Client: The target is the archaeal cell shape determination protein CcmA, possibly just one domain of it: MKPHRDDIKLINDEFIIEQKSTIYYGILSPKNLYIKRGCTINGDVICEKKVYIENDNIIHGDVLSQGSSVVCSGTRIEGCLVSGVSIKVFDNVFVEGDILADGDISIGSVTAKRIEAMGDITITGEIKTKNIKAGGRIVSK

The starting design is a 66-residue minibinder: MKKSKKEKKELLKRYTERKKMLFEANEEIEEIKENAIIIPGGDDEENSIYLFDKRTGEVFRIPFKQ

Here is the predicted structure of the unmutated complex.
Amino acid sequence: MKPHRDDIKLINDEFIIEQKSTIYYGILSPKNLYIKRGCTINGDVICEKKVYIENDNIIHGDVLSQGSSVVCSGTRIEGCLVSGVSIKVFDNVFVEGDILADGDISIGSVTAKRIEAMGDITITGEIKTKNIKAGGRIVSK
Amino acid sequence: MKKSKKEKKELLKRYTERKKMLFEANEEIEEIKENAIIIPGGDDEENSIYLFDKRTGEVFRIPFKQ
């Protein structure tokens, strides 16, 4: 089941995981990483730059990015979502662990154990969490 | 904005926890790259993605052409 070469493309200096792929390993991407809809990743996702996770993905691990991260609707992360910059999460996202950002967090509707930003947290949907803390403001619309 | 002594200590603790996770990821990045087995089919070292299994220690470097 190696090396998943047909499941992965390099386009415009970004790595792309093709839609509906099942990856049997964790991923380390030195470039921006774009995970198309409907994938299953059986490990951690580690990205040295920005990560963009399209709809309805299942990640059986942590998502750790040095850059910003975007997580689209229907995605499930069975670990923590951590960014060295900012995080944007759309609606109907499940994070088993924490959502942690050194910058701002913008979220629609999400479930997570803890949500913590050093910057501001902006909320536009329904949140299920045990703890929410911002170094700046928490704004709910 | 002034923060109490207790609030400053709690912020530093939470900041340290976040930094620890990213620091551990940085250490993992170096280990992954050092121990990767190169998959044949091209040799663009700068255009590689890595696949890894923490349970077995298997790591593969997959080079791509752009």
């Amino acid at each position: 089941m190696k090396p998943h070469r047909d499941d992965i493309k390099l386009i415009n200096d970004e790595f792309i995981i093709e839609q509906k792929s099942t990856i049997y390993y964790g991923i380390l991407s030195p470039k921006n990483l774009y995970i198309k809809r409907g994938c299953t990743i059986n490990g951690d996702v580690i990205c040295e730059k920005k990560v963009y996770i399209e709809n309805d993905n299942i990640i059986h691990g942590d998502v750790l990015s040095q850059g910003s991260s975007v997580v689209c609707s229907g995605t499930r992360i069975e670990g923590c979502l951590v960014s060295g910059v900012s995080i944007k999460v759309f609606d109907n996202v499940f994070v088993e662990g924490d959502i942690l950002a050194d910058g701002d967090i913008s979220i629609g509707s999400v479930t997570a154990k803890r949500i913590e930003a050093m910057g501001d947290i902006t909320i536009t949907g329904e949140i299920k969490t045990k703890n929410i803390k911002a170094g700046g403001r928490i704004v709910s619309k | 904005m002034k923060k109490s002594k207790k609030e400053k200590k709690e912020l530093l603790k939470r900041y340290t926890e976040r930094k620890k996770m990213l620091f551990e990821a940085n250490e993992e990045i170096e280990e992954i790259k050092e121990n990767a087995i190169i998959i044949p089919g091209g040799d663009d070292e700068e255009n590689s993605i890595y696949l890894f299994d923490k349970r077995t220690g298997e790591v593969f470097r997959i080079p791509f052409k752009q």

How does it sit?

Consultant: The binder's first strand pairs with target Gly26 and Leu28, its second helix lies across the target's strands, and its second strand and tail meet the target's N-terminal region. All structures and binding effects here are computed and would need experimental confirmation. Each round is compared with the reference, the best design so far.

Client: What does K33L + S48L do?

Consultant: It ranks worse. In the second helix, binder Lys33 touches target Leu28 and forms a salt bridge with Glu48; leucine does neither, which may explain the drop. Binder position 48 only grazes the target either way.

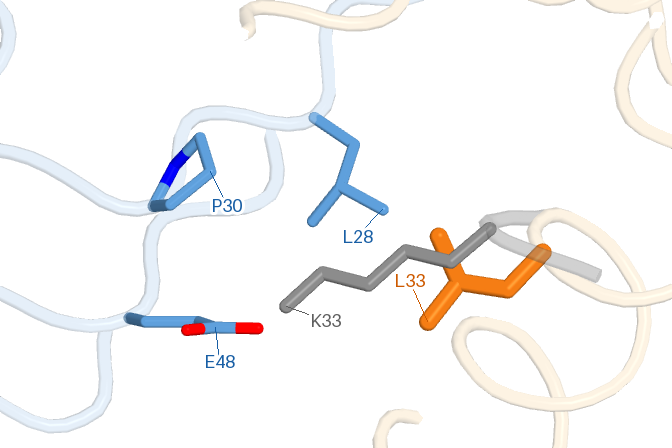
K33L near target Leu28, Pro30 and Glu48, with the old side chain gray, the new one orange and target residues blue. These views use one predicted model apiece and draw its polar contacts as dashes; a bond that most other predictions lack is treated as absent in the text.

Client: And Y15A, in the loop between the helices?

Consultant: Computed binding holds steady. Alanine gives up the tyrosine's packing on target Met118, so that contact seems dispensable.

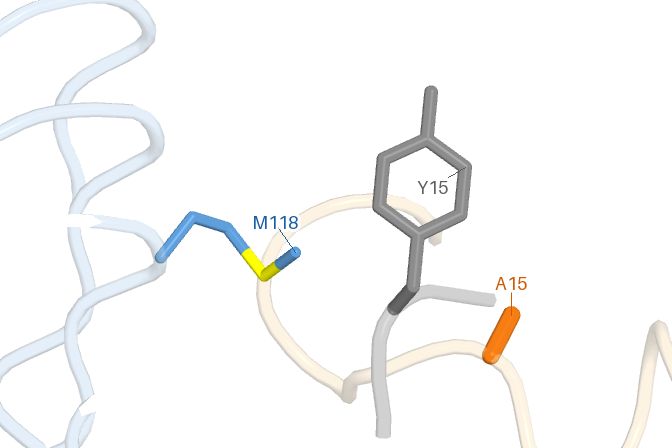
Y15A beside target Met118.

Client: What about E28Y, in the second helix?

Consultant: It ranks about the same. Glutamate and tyrosine both merely brush target Ile46.

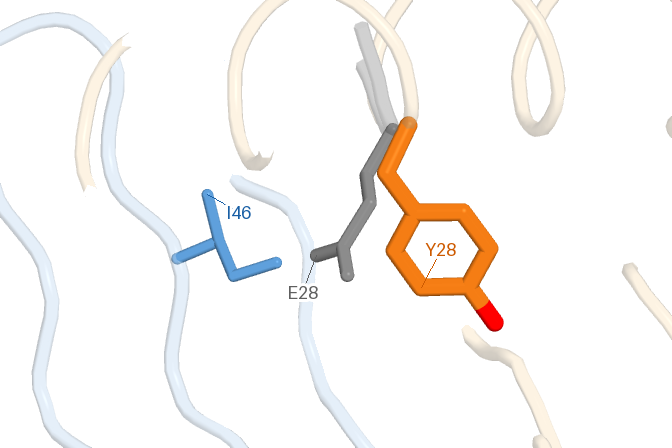
E28Y beside target Ile46.

Client: How does Y15F + I49Q fare?

Consultant: Predicted affinity decreases sharply, and no reliable pose emerges. On the binder's first strand, Ile49 nestles against target Ile8, Phe15, Ile27 and Ser29. Since binder position 15 tolerates alanine, the likelier cause is polar glutamine in this largely hydrophobic site.

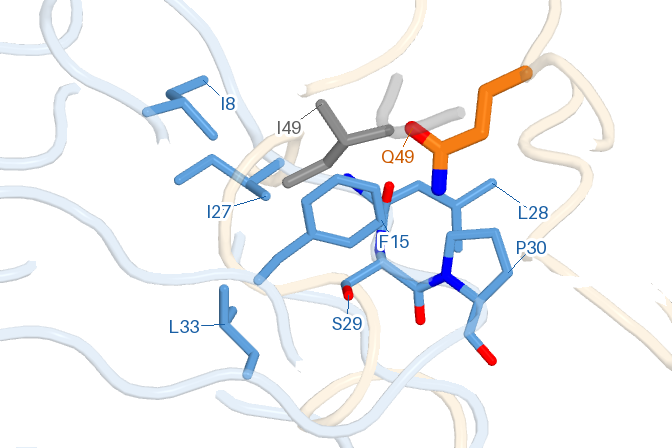
I49Q laid onto the reference pose, near target Ile8, Phe15, Ile27 and Ser29.

Client: And R18L + P40Y + L51K + F52W?

Consultant: It ranks far worse, with no dependable pose. Leucine cannot make binder Arg18's salt bridges to target Asp102 and Glu116, and tyrosine may reshape the loop that bonds to target Arg5. On the first strand, lysine brings charge beside target Tyr25, while tryptophan may crowd target Leu28 and Ile46. Any could contribute.

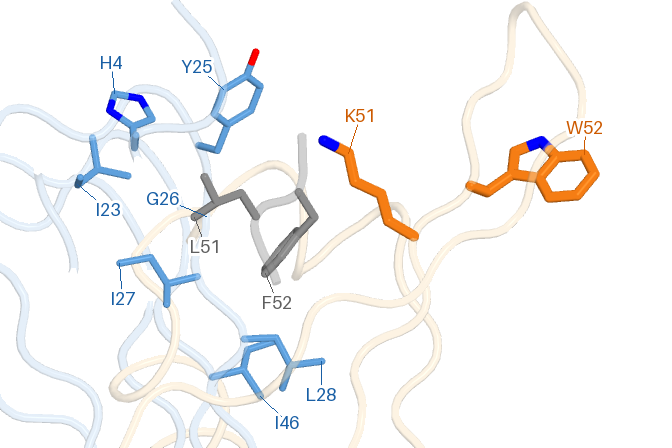
L51K + F52W laid onto the reference pose, near target Tyr25, Ile27, Leu28 and Ile46.

Client: What happens with I39E?

Consultant: Predicted affinity is essentially unchanged. This loop isoleucine skims target Pro3 and Arg5; glutamate rests against Pro3 without evident benefit.

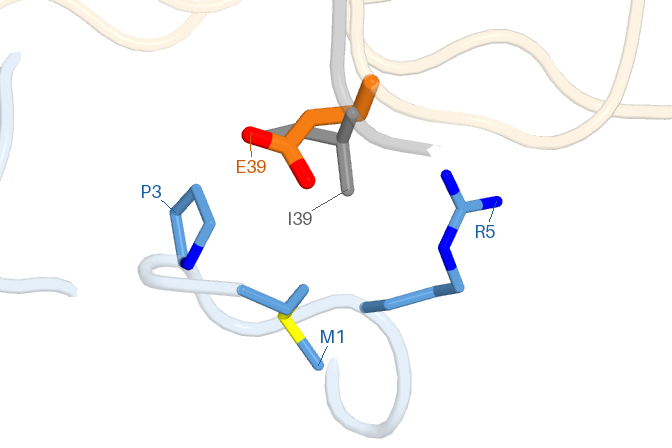
I39E near target Met1, Pro3 and Arg5.

Client: And I39V + L51Y?

Consultant: It ranks about level. Valine stays peripheral. Where binder Leu51 touches target His4 and Tyr25, tyrosine reaches Pro3, Ile8, Ile23, Tyr25 and Ile27. A ring fits, but broader contact brings no clear gain.

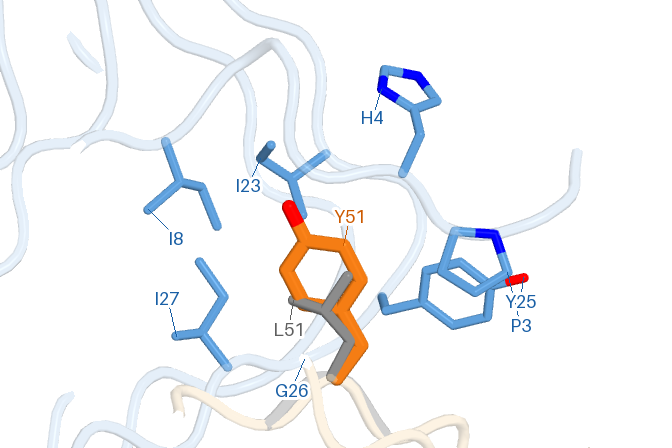
L51Y among target Pro3, Ile8, Ile23, Tyr25 and Ile27.

Client: What does E17P do, at the start of the second helix?

Consultant: Computed binding goes up, making this the new reference. Proline trades a salt bridge with target Arg114 for packing against it. Binder Arg14 no longer sits close to that like charge, though it also loses its bridge to target Glu116. Reduced repulsion may help, as may proline's suitability for starting a helix.

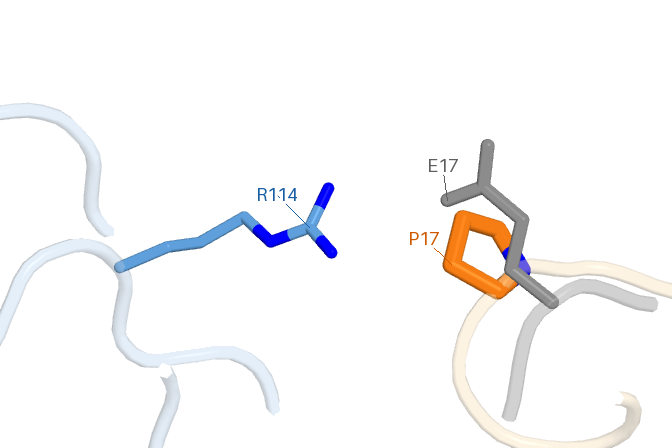
E17P beside target Arg114.

Client: How about N26T + S48L + L51N + Q66H?

Consultant: It underperforms heavily in silico and finds no convincing pose. In the reference, binder Asn26 hydrogen-bonds to target Gln66, the binder's own Gln66 touches target Leu10, and binder Leu51 lies against target Pro3, Tyr25 and Ile27. Polar asparagine probably suits that last patch poorly, but its effect is not isolated.

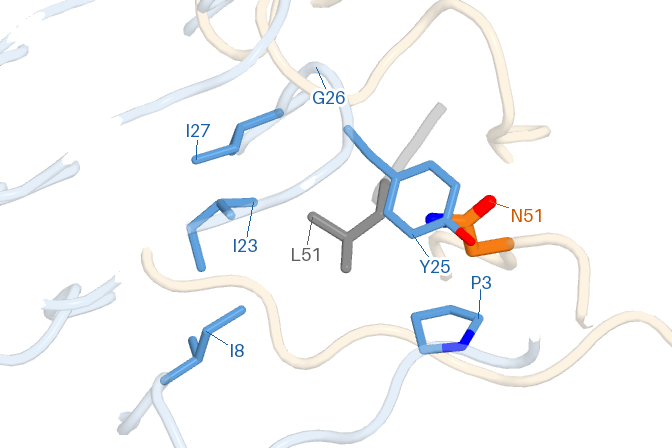
L51N laid onto the reference pose, near target Pro3, Tyr25 and Ile27.

Client: And F60I + F64D, in the second strand and tail?

Consultant: Computed binding goes down steeply. Binder Phe64 covers target Arg5, Ile8, Leu10 and Phe15, whereas aspartate makes no lasting contact. Binder Ile60 keeps target Tyr25 but loses Pro3, and the binder loop's backbone bonds to target Arg5 disappear. Uncovering the hydrophobic patch is a plausible cause.

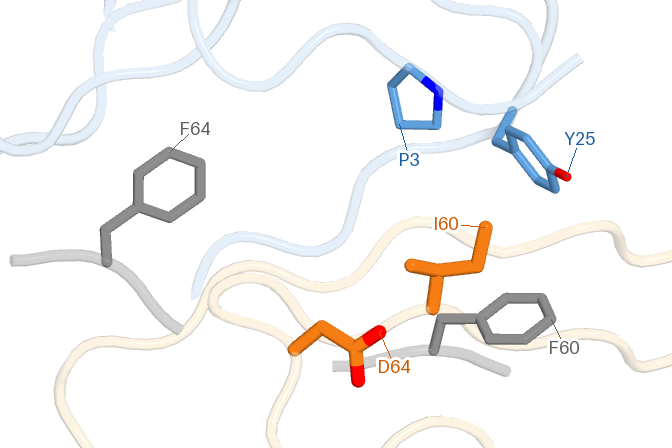
F60I + F64D with the old binder laid onto the new pose, showing target Pro3 and Tyr25.

Client: What about M21F + I49F?

Consultant: It ranks far worse, without a trustworthy pose. Binder Met21 lies on target Cys80 and Val82, and binder Ile49 against target Ile8, Phe15 and Ile27. Both replacements are hydrophobic, so the rigid rings may be the wrong size or shape at one site or both.

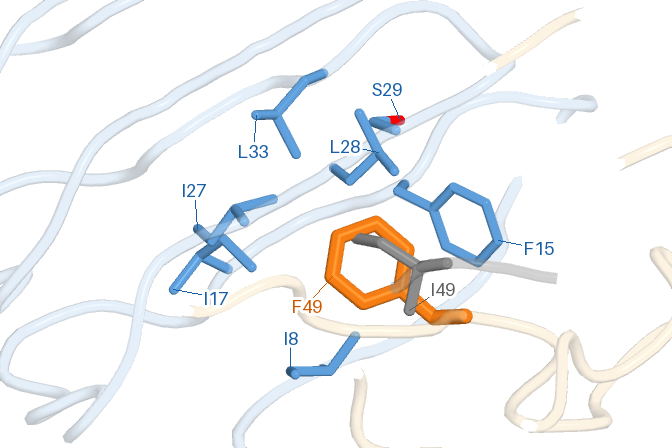
I49F near target Ile8, Phe15, Ile27 and Leu33.

Client: And R18Y + M21R, in the second helix?

Consultant: Predicted affinity hardly moves. Binder Tyr18 retains only target Leu100, dropping the Asp102 salt bridge, which binder Lys19 takes over. Binder Arg21 swaps hydrophobic packing for a bridge to target Asp62. The gains and losses may cancel.

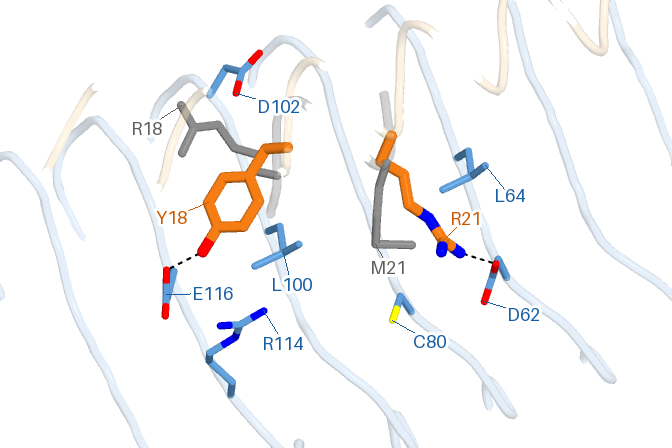
R18Y + M21R near target Asp62, Cys80, Leu100 and Asp102.

Client: How does G42N + I62W + F64Y + K65Y do?

Consultant: Predicted affinity decreases greatly. Binder Trp62 spreads from target Arg5 onto Pro3 and His4, and binder Tyr64 keeps the hydrophobic patch while bonding to target Ile8's backbone. However, binder positions 42 and 65 lose their glancing contacts, and binder Ile39 and Pro40 lose their backbone bonds to target Arg5. Extra bulk or the loss of glycine may displace that loop.

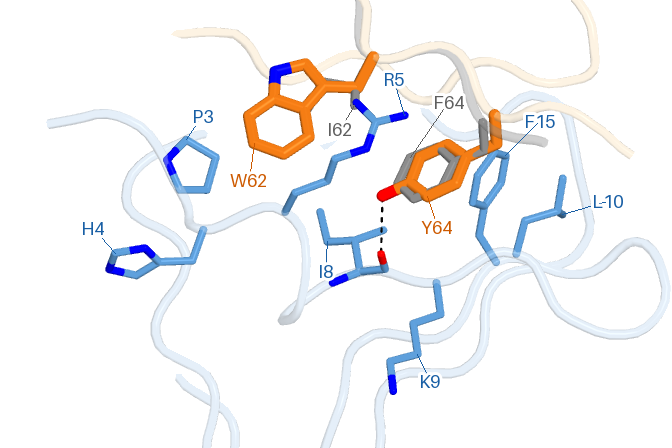
I62W + F64Y near target Pro3, His4, Arg5, Ile8, Leu10 and Phe15.

Client: And L22G + N47Y + Y50F + F64E?

Consultant: It underperforms by a wide margin in silico, with no credible pose. Glycine removes the side chain touching target Val82 and may loosen the helix, tyrosine replaces an asparagine bonded to target Lys31, and binder position 50 sheds a hydroxyl. Glutamate at binder position 64 again puts charge on a hydrophobic patch, a suspect though not an isolated cause.

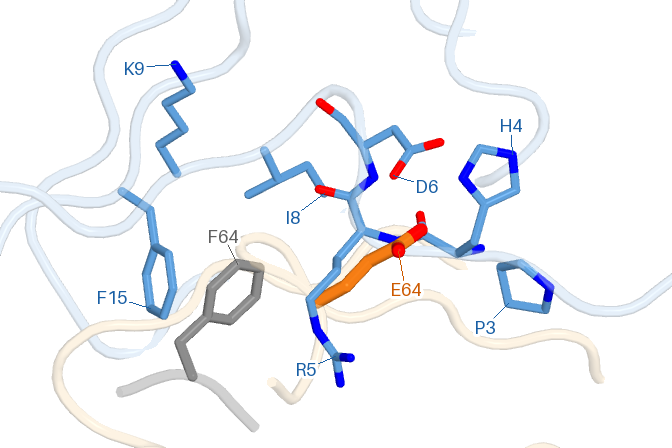
F64E laid onto the reference pose, near target Arg5, Ile8 and Phe15.

Client: What about L12A + V59A, in the first helix and second strand?

Consultant: It ranks better and becomes the reference. Neither position touches the target steadily before or after, so contacts do not explain the gain.

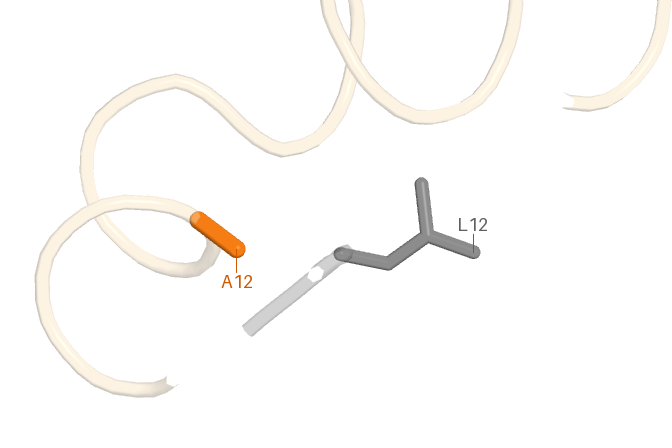
L12A with the old binder laid onto the new pose and no target residue close enough to draw.

Client: And R18A + K33R + I39E + Y50W?

Consultant: Computed binding goes up, and all four substitutions enter the reference. Binder Ala18 keeps target Leu100 and Ala101 but releases Asp102 and Met118, which binder Thr16 picks up, perhaps because the smaller side chain leaves room. Binder Arg33 preserves the bridge to target Glu48, binder Glu39 touches target Pro3, and binder Trp50 retains the strand pairing and packing on target Leu28 and Pro30. Binder Asn26 loses its bond to target Gln66. No single substitution can claim the credit.

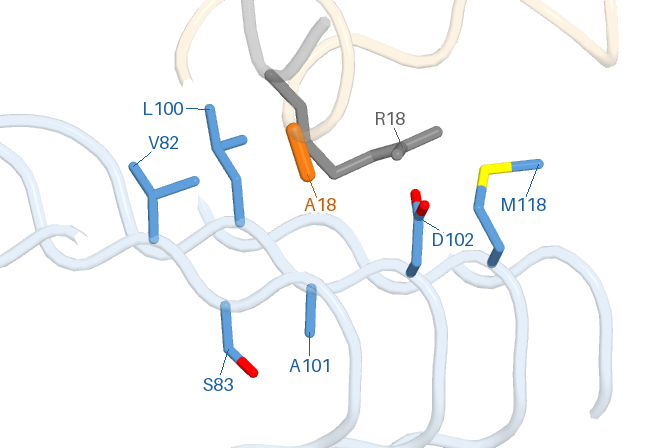
R18A near target Leu100, Ala101, Asp102 and Met118.

Client: What does P17H + N26T do?

Consultant: Predicted affinity decreases. Histidine touches target Leu100 as proline does, and threonine, like asparagine, only brushes target Gln66. The contacts leave this unexplained, though losing proline's rigidity could matter.

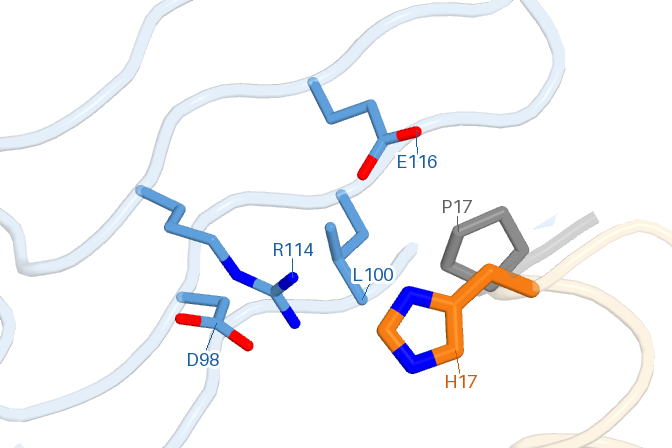
P17H near target Leu100, Arg114 and Glu116.

Client: And E58K, on the second strand?

Consultant: It ranks about the same. A faint contact with target Tyr25 goes, as does a bond from binder Gln66 to target Asp13. Charge at this edge seems unimportant.

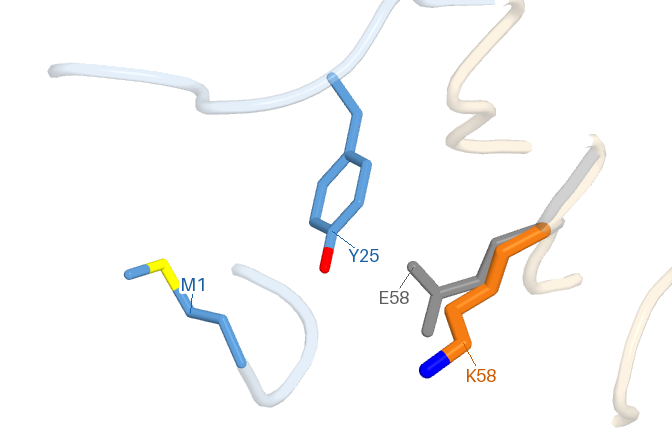
E58K near target Met1 and Tyr25.

Client: How about F60R?

Consultant: Computed binding stays about level. Arginine leaves target Pro3 and Tyr25 for Met1, and its neighbors also lose Pro3. A new salt bridge from binder Glu39 to target Arg5 may compensate.

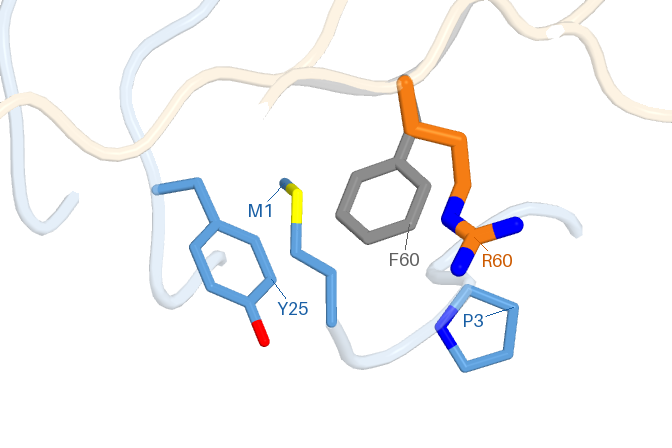
F60R near target Met1, Pro3 and Tyr25.

Client: Which design comes out best?

Consultant: The one carrying L12A + E17P + R18A + K33R + I39E + Y50W + V59A. It ranks far better than the start, with a confidently predicted interface.

Its sequence is: MKKSKKEKKELAKRYTPAKKMLFEANEEIEEIRENAIIEPGGDDEENSIWLFDKRTGEAFRIPFKQ

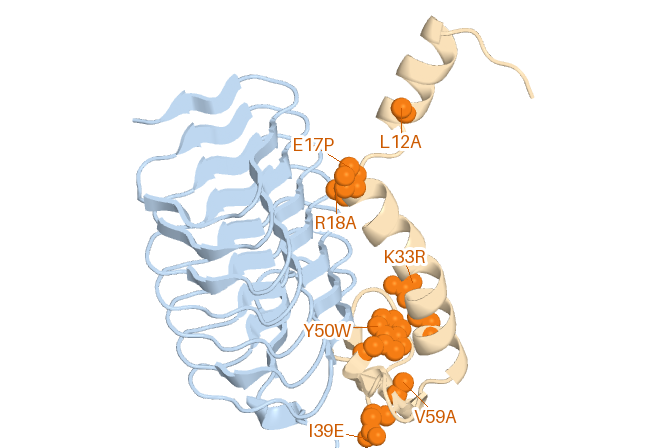
The whole final complex, with the target pale blue, the binder pale orange and side chains that differ from the start as orange spheres.

Client: So what does this target want from a binder?

Consultant: The predictions favor a strand paired with target Gly26 and Leu28 through aromatic binder residues, Trp50 and Phe52. Around it, they favor binder Ile49 and Phe64 against the target's Ile8 and Phe15 patch, and leucine or tyrosine at binder position 51 beside target Tyr25. The binder's Pro40 loop should keep its backbone bond to target Arg5.

Along the binder's second helix, they favor proline at 17 and a positive side chain at 33 facing target Glu48. Alanine suffices at 18 beside target Leu100, and Leu22 and Ile29 supply hydrophobic packing. Binder positions 15, 28, 39, 58 and 60 appear tolerant.

The modelled results argue against glutamine or phenylalanine at binder position 49, lysine or asparagine at 51, and acids at 64, although each appears only alongside other substitutions.